# Reshaping a minibinder for an XRE family regulator

A phenylalanine near the end of the target chain marks this binding site, its aromatic ring set among isoleucines and leucines, with arginines nearby. The target is an XRE family transcriptional regulator from Alphaproteobacteria, possibly a single domain of it, and the binder is a helical protein of 79 residues. All structures and binding outcomes here come from a prediction model, not from measurement.

Target sequence: MILRERIAKNLRRLRHATGLSQEELADRADVNRNYVGMLEREEHAATIDMLEKLAAVLEVDPIEFFRKDD

Starting binder: DKEIKKIFSKALDEIKSDKTFVKTIMFLLKLVEASKGDKEKYDKLSKMVEAIVDFYLSSKNPKERKENKKKIKKWIKEQ

Predicted structure:
Amino acid sequence: MILRERIAKNLRRLRHATGLSQEELADRADVNRNYVGMLEREEHAATIDMLEKLAAVLEVDPIEFFRKDD
Amino acid sequence: DKEIKKIFSKALDEIKSDKTFVKTIMFLLKLVEASKGDKEKYDKLSKMVEAIVDFYLSSKNPKERKENKKKIKKWIKEQ
């Protein structure tokens, strides 16, 4: 499903901009330590609660997870 | 089916801001996931969600967003 790919790519890009590892981001966001990795590998569906928590740590609006490449 | 198209069209009407956009898309994705047992339906609904996301995010201003919303609603009815 293309939205999983889009979320994964945007999450990776935004996380790299902060310098956080997958586990560091998960810990700060109070989500399962494996969830960030699973999202970036497209192995799990995101929930709105999870996206909001991640966005808060990354200091972006959750809509950024849905933006197209480019 | 007609009932699902109606749900998507009504959900599109509820998208009034970036905040309601994310909430609405996540709701629709749950409906898509629920259709996983029917590949044809799953593919069709996934395409409808993607179309909504792309039209919303491609809009540059409120006027263009309103016009794109009308276009995608019409397209949904035709699917």
């Amino acid at each position: 499903m293309i939205l999983r790919e889009r979320i994964a790519k945007n999450l990776r890009r935004l996380r790299h901009a902060t310098g956080l590892s997958q586990e560091e981001l998960a810990d700060r966001a109070d989500v399962n330590r494996n969830y960030v990795g699973m999202l970036e590998r497209e192995e799990h569906a995101a929930t709105i609660d999870m996206l909001e928590k991640l966005a808060a740590v990354l200091e972006v609006d959750p809509i950024e997870f849905f933006r197209k490449d480019d | 089916d007609k009932e699902i198209k109606k749900i998507f069209s009504k959900a599109l009407d509820e998208i009034k801001s970036d905040k309601t956009f994310v909430k609405t898309i996540m709701f629709l994705l749950k409906l898509v996931e629920a259709s996983k047992g029917d590949k044809e339906k799953y593919d069709k609904l996934s395409k409808m969600v993607e179309a909504i996301v792309d039209f919303y995010l491609s809009s540059k201003n409120p006027k263009e967003r309103k016009e794109n919303k009308k276009k995608i609603k019409k397209w949904i009815k035709e699917q």

At the start, F21, V22, I25 and M26 of binder helix 2 and L57 of helix 3 gather around that phenylalanine, target F66. Each trial makes one or more swaps in the parent, the best design so far.

## Trial 1: S46N and E50V

In binder helix 3, S46 has no steady partner and E50 rests against target I2. What do S46N and E50V do?

Computed binding goes up, and this design becomes the parent. V50 contacts target I2 and L3, while N46 grazes target M1. Valine probably suits this nonpolar patch better than a charged glutamate, though the swaps are not tested separately.

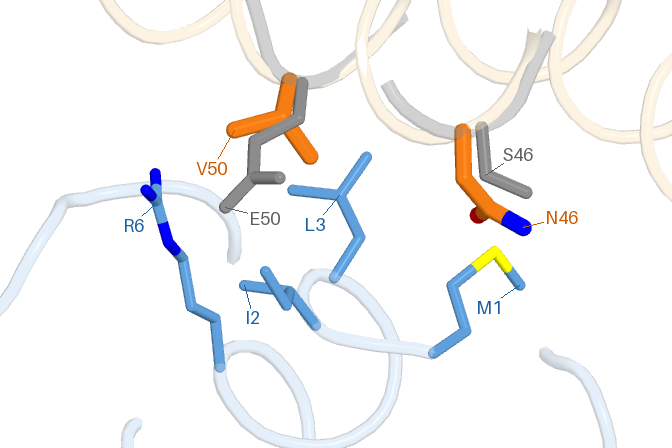
E50V and S46N beside target M1, I2, L3 and R6, with old side chains gray, new ones orange and target residues blue. Only one of the repeated predictions is pictured each time, with dashes for its possible hydrogen bonds; only those that persist from model to model count as bonds in the text.

## Trial 2: L57H

Binder L57 lies against target F66 and R67. How does the more polar L57H fare?

It is predicted to bind much more weakly, so the parent stays. H57 touches target I63 and R67 but not F66, which suggests that leucine's nonpolar contact with the ring matters.

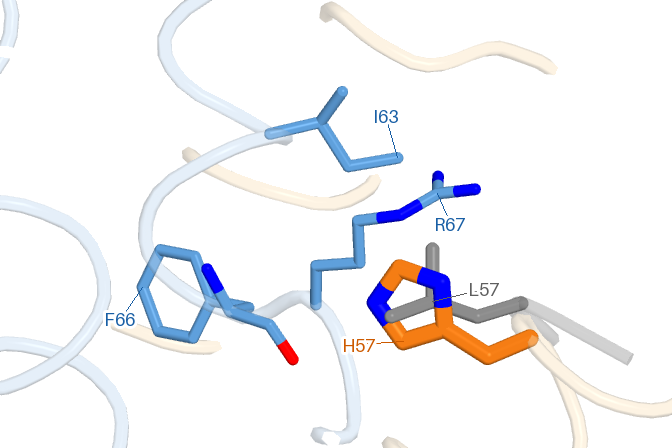
L57H with target I63, F66 and R67.

## Trial 3: D18P

D18, in binder helix 2, touches target I63 and sits near another negative charge, target D61. What happens with D18P?

The prediction is essentially unchanged, and the swap is not kept. Proline only brushes target D61 and I63, and binder V22 loses its contact with I63. Lost packing may offset any relief from repulsion.

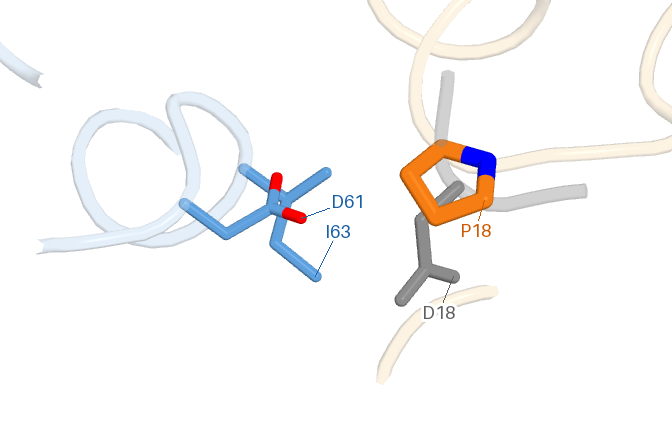
D18P with target D61 and I63.

## Trial 4: D18P and I25M

What if D18P, beside target D61 and I63, is joined by I25M, where the binder's isoleucine meets target F66?

The pair comes out far behind in the prediction and is dropped. P18 skims target D61, and M25 still reaches F66. Since D18P alone is neutral in this parent, I25M or the combination is the likely cause. Flexible methionine may fit less snugly than branched isoleucine.

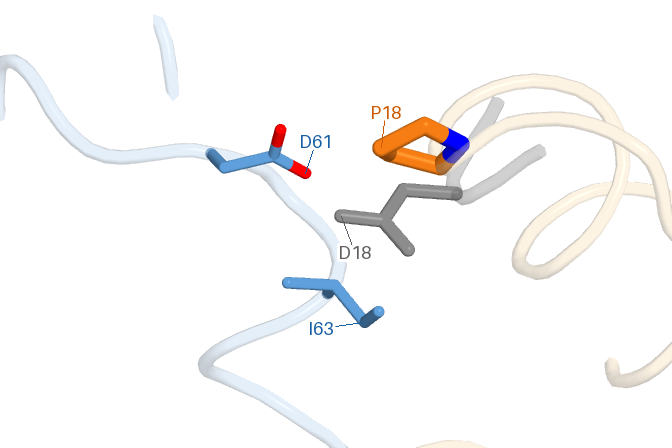
D18P near target D61 and I63.

## Trial 5: E33L, V53L and D54G

Binder E33 grazes target M1 and R4, V53 contacts target L3, and D54 forms a salt bridge with target R6. What follows from E33L, V53L and D54G?

Computed binding goes down sharply, and the parent stands. The model cannot place this binder reliably, so its contacts are unknown. Glycine cannot form the salt bridge and tends to destabilize helices, but either leucine could also contribute.

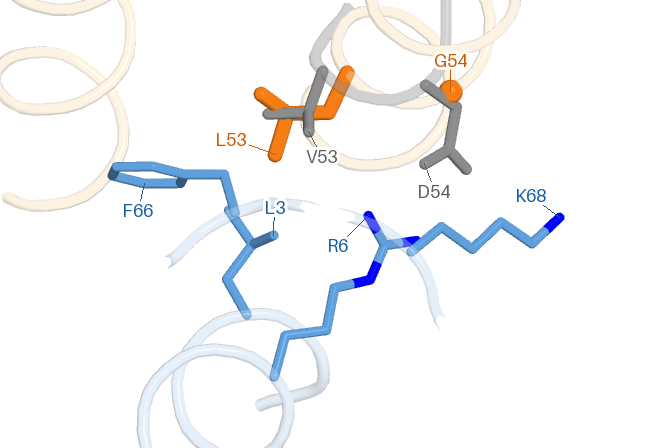
V53L and D54G, with the variant laid onto the parent's pose, beside target L3, R6, F66 and K68.

## Trial 6: K30D

K30, in binder helix 2, makes no lasting contact with the target. Does reversing its charge with K30D matter?

Predicted binding stays about level, and lysine is retained. D30 finds no steady partner either, which probably explains the indifference.

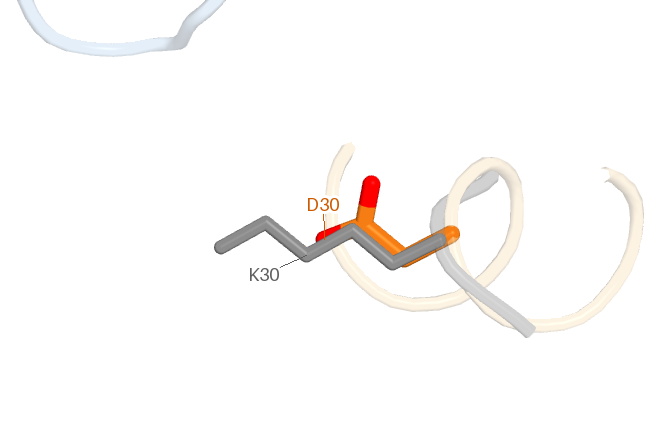
K30D, with no target residue close enough to be drawn.

## Trial 7: V49A

V49, in binder helix 3, leans on target L3. What is the effect of trimming it with V49A?

The variant is predicted to bind more tightly and becomes the parent. A49 still touches L3. Elsewhere, binder E33 gains contact with target A45 and binder N46 with target I2, although binder K36 nears the like charge of target R4. The smaller side chain may let the helices settle closer to the target.

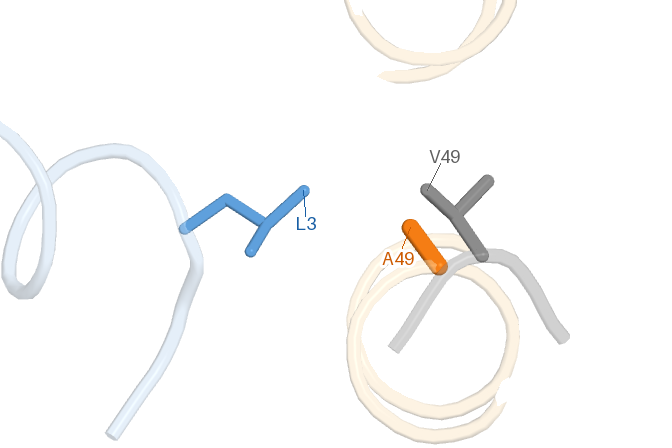
V49A with target L3.

## Trial 8: D18P

Binder D18 still sits by target D61 and against I63. How does D18P behave in this parent?

Computed binding hardly moves, and D18 stays. Proline makes only glancing contact with both target residues, again perhaps trading packing for less repulsion.

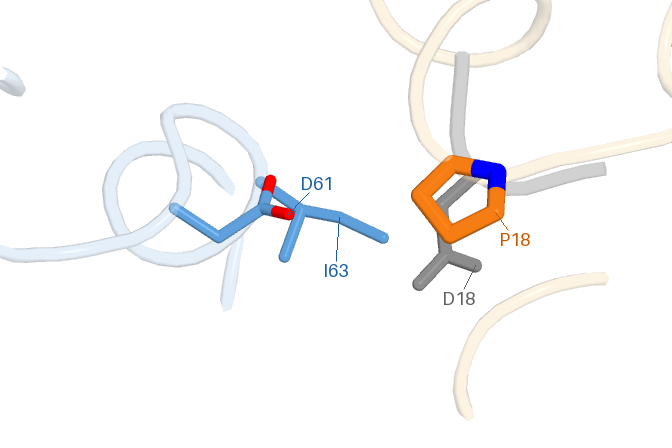
D18P alongside target D61 and I63.

## Trial 9: V22I, N46M and V50Y

Binder V22 nestles among target I48, P62, I63 and F66, while N46 touches target I2 and V50 meets target I2 and L3. How do the larger V22I, N46M and V50Y fare?

Together they are computed to be strongly unfavorable and are discarded. No trustworthy bound arrangement emerges. Crowding is plausible, but it cannot be pinned on one swap.

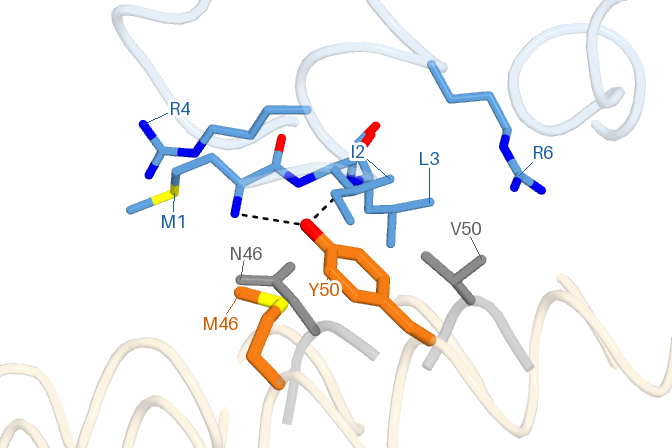
V50Y and N46M with target M1, I2, L3, R4 and R6.

## Trial 10: V53A and F55M

In binder helix 3, V53 contacts target L3 and F66, whereas F55 has no steady target partner. What comes of V53A and F55M?

This design comes out ahead in the prediction, and both swaps carry forward. A53 keeps L3 but gives up F66, M55 stays off the interface, and binder I25 now reaches target L3. Less bulk near L3 may again improve the fit, though F55M could share the credit.

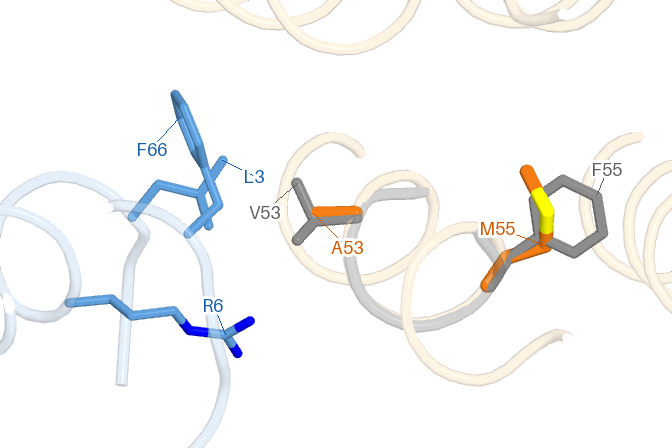
V53A and F55M with target L3, R6 and F66.

## Trial 11: N46S and S58A

Binder N46 rests on target I2, and binder S58 has no regular contact. What happens when N46S restores the starting serine alongside S58A?

The result is predicted to bind more weakly, so neither swap stays. S46 still touches I2 and A58 gains no partner, but binder A53 loses target L3. A small shift of helix 3, from either swap, could be responsible.

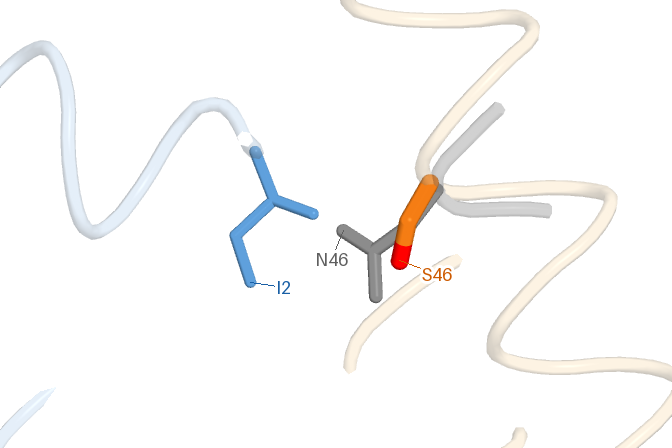
N46S with target I2.

## Trial 12: D18K and F21V

Binder D18 neighbors target D61 and I63, and binder F21 lies across target I63 and F66. Where do D18K and F21V lead?

Computed binding goes down steeply, and the parent is retained. K18 scarcely reaches D61 or I63, and V21 holds I63 but loses F66. Binder I25 also parts from target L3, and binder Y56 from target I63. Losing the aromatic ring may loosen the cluster, although that swap is not isolated.

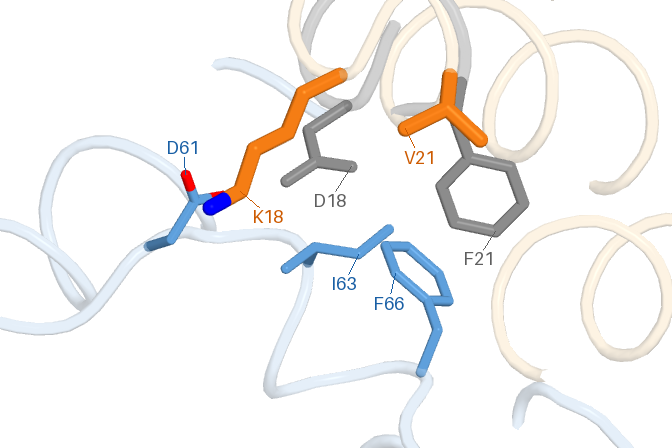
D18K and F21V with target D61, I63 and F66.

## Trial 13: L57H

Binder L57 now contacts target I63, F66 and R67. What does L57H do in this setting?

It comes out behind in the prediction and is set aside. H57 keeps those partners and hydrogen bonds to the F66 backbone. Binder N46 gains a hydrogen bond to the backbone of target L3, and binder A49 settles against that residue. However, binder V22 loses F66, and binder I25 and A53 lose L3. The new bonds apparently do not repay the disturbed nonpolar packing.

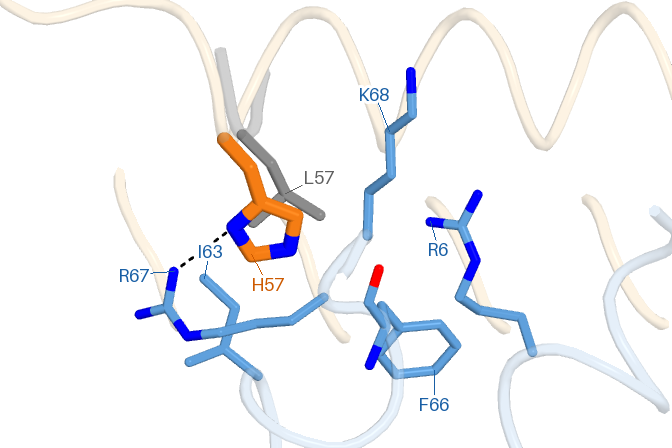
L57H with target R6, I63, F66, R67 and K68.

## Trial 14: D18W and L29F

In binder helix 2, D18 lies by target D61 and I63, and L29 touches target L3. What do the aromatic swaps D18W and L29F bring?

The design is predicted to bind far more weakly and is not kept. W18 contacts target P62 and I63, both of which binder V22 loses. Binder F29 and V32 meet target M1, while neither F29 nor binder I25 holds L3. The rings may push helix 2 out of its seat.

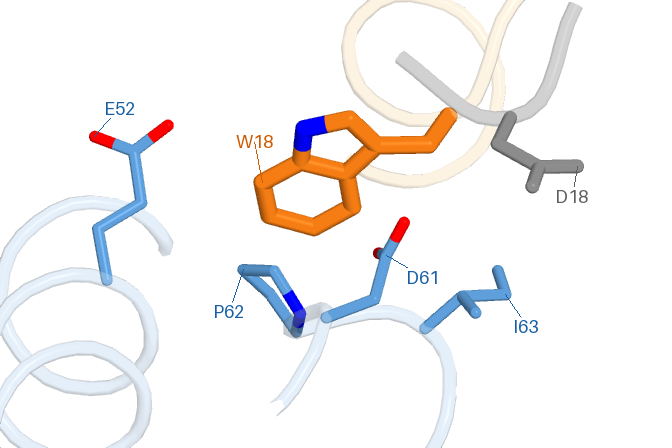
D18W with target E52, D61, P62 and I63.

## Trial 15: E33M and D54S

Binder E33 now forms a salt bridge with target R4 and touches target A45, while binder D54 pairs with target R6. What if E33M and D54S make both positions neutral?

The change is computed to be highly unfavorable, and the parent keeps its acids. The model finds no dependable placement for the variant. The salt bridges probably help orient the binder, but their separate contributions are unknown.

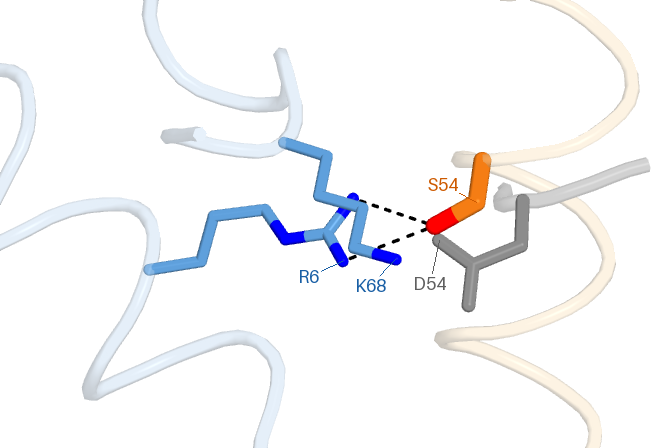
D54S with target R6 and K68.

## Trial 16: F21M, A49L and D54G

Binder F21 covers target I63 and F66, A49 lightly brushes target L3, and D54 bridges to target R6. How do F21M, A49L and D54G turn out?

They come out far behind in the prediction and are dropped, with the binding geometry left uncertain. A lost ring, added bulk near L3 and a missing salt bridge are all possible causes.

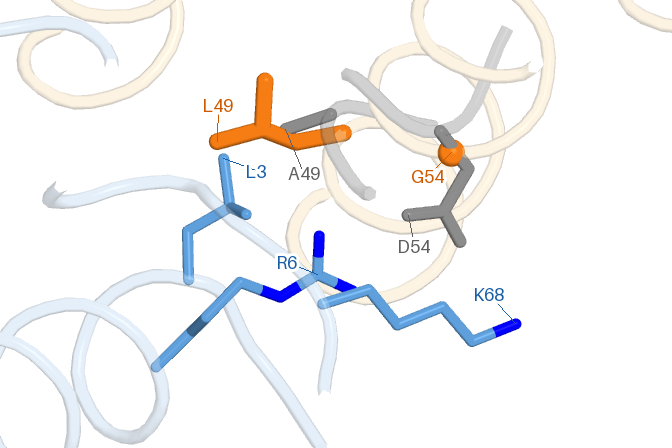
D54G and A49L, with the variant laid onto the parent's pose, beside target L3, R6 and K68.

## Trial 17: K23R, P62K and I72L

Binder K23 lies against target I48, while the binder's own P62 and I72, in helix 4, have no steady target contact. What results from K23R, P62K and I72L?

Computed binding goes up, making this the parent. R23 keeps the I48 contact, and binder K62 and L72 remain off the interface. The contacts do not explain the gain or single out a swap.

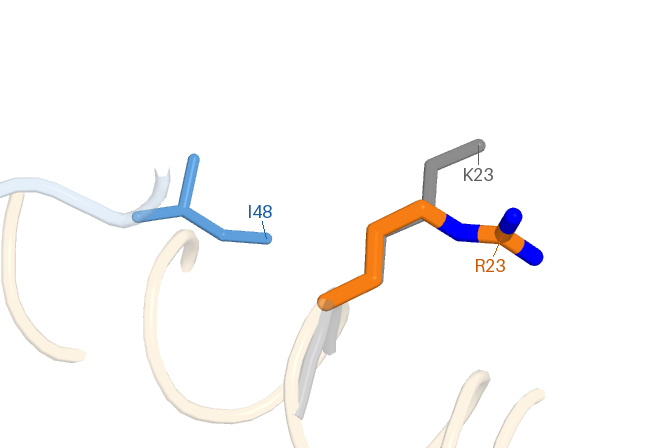
K23R with target I48.

## Trial 18: R23Q

Binder R23 rests on target I48. Does removing its charge with R23Q make a difference?

The prediction is roughly a tie, so arginine remains. Q23 also contacts I48, suggesting that this position does not need a positive charge.

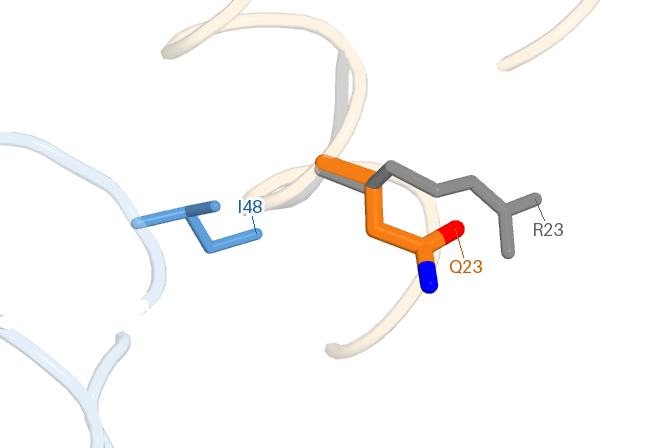
R23Q with target I48.

## Trial 19: M26V and E33F

Binder M26 reaches target A46, T47, I48, L51 and F66, while binder E33 pairs with target R4 and touches A45. What happens with M26V and E33F?

The variant is predicted to bind more weakly and is not adopted. V26 retains only T47 and I48, F33 lies against R4 and A45 without a salt bridge, and binder I25 loses target L3. Both the shorter reach and the lost charge pair may contribute.

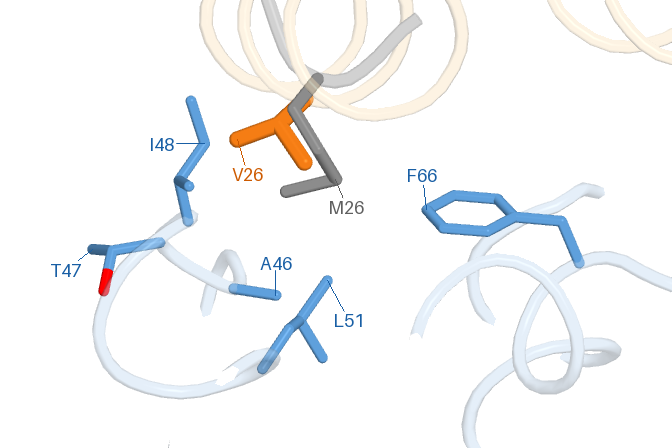
M26V with target A46, T47, I48, L51 and F66.

## The resulting design

Which design is best overall? It is the one from trial 17, carrying K23R, S46N, V49A, E50V, V53A, F55M, P62K and I72L. It is predicted to bind much more tightly than the starting binder, and its interface is modelled with confidence.

Final binder: DKEIKKIFSKALDEIKSDKTFVRTIMFLLKLVEASKGDKEKYDKLNKMAVAIADMYLSSKNKKERKENKKKLKKWIKEQ

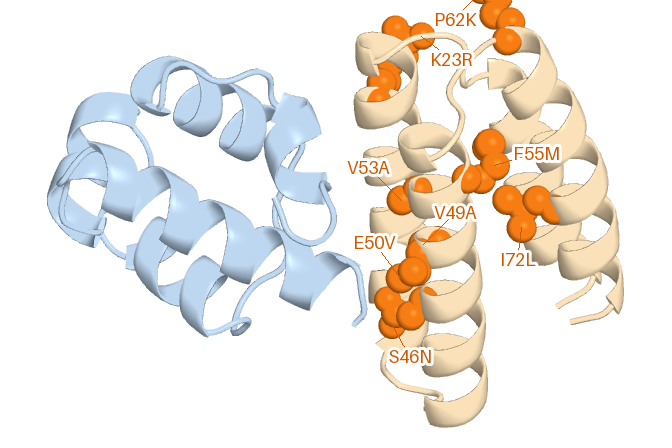
The whole final complex, with the target pale blue, the binder pale orange and side chains that differ from the start as orange spheres.

## What does this target want from a binder?

The predictions favor a nonpolar cluster around target F66 and I63. The binder supplies an aromatic ring at 21, branched side chains at 22 and 25, a long methionine at 26 and leucine at 57. The evidence is most direct at 57, where histidine alone is computed to be unfavorable in both parents tried.

Near target I2 and L3, the favored designs keep binder L29 and use compact side chains: valine at 50 and alanine at 49 and 53. Only the benefit of A49 is isolated. These designs also keep binder E33 and D54 opposite target R4 and R6. Every variant lacking D54 loses a reliable placement, though each carries other swaps too.

The predictions are largely indifferent to binder D18P, R23Q and K30D. They argue against adding bulk near target L3, shortening the side chains around target F66 or making them polar, and removing the acids that pair with the target's arginines.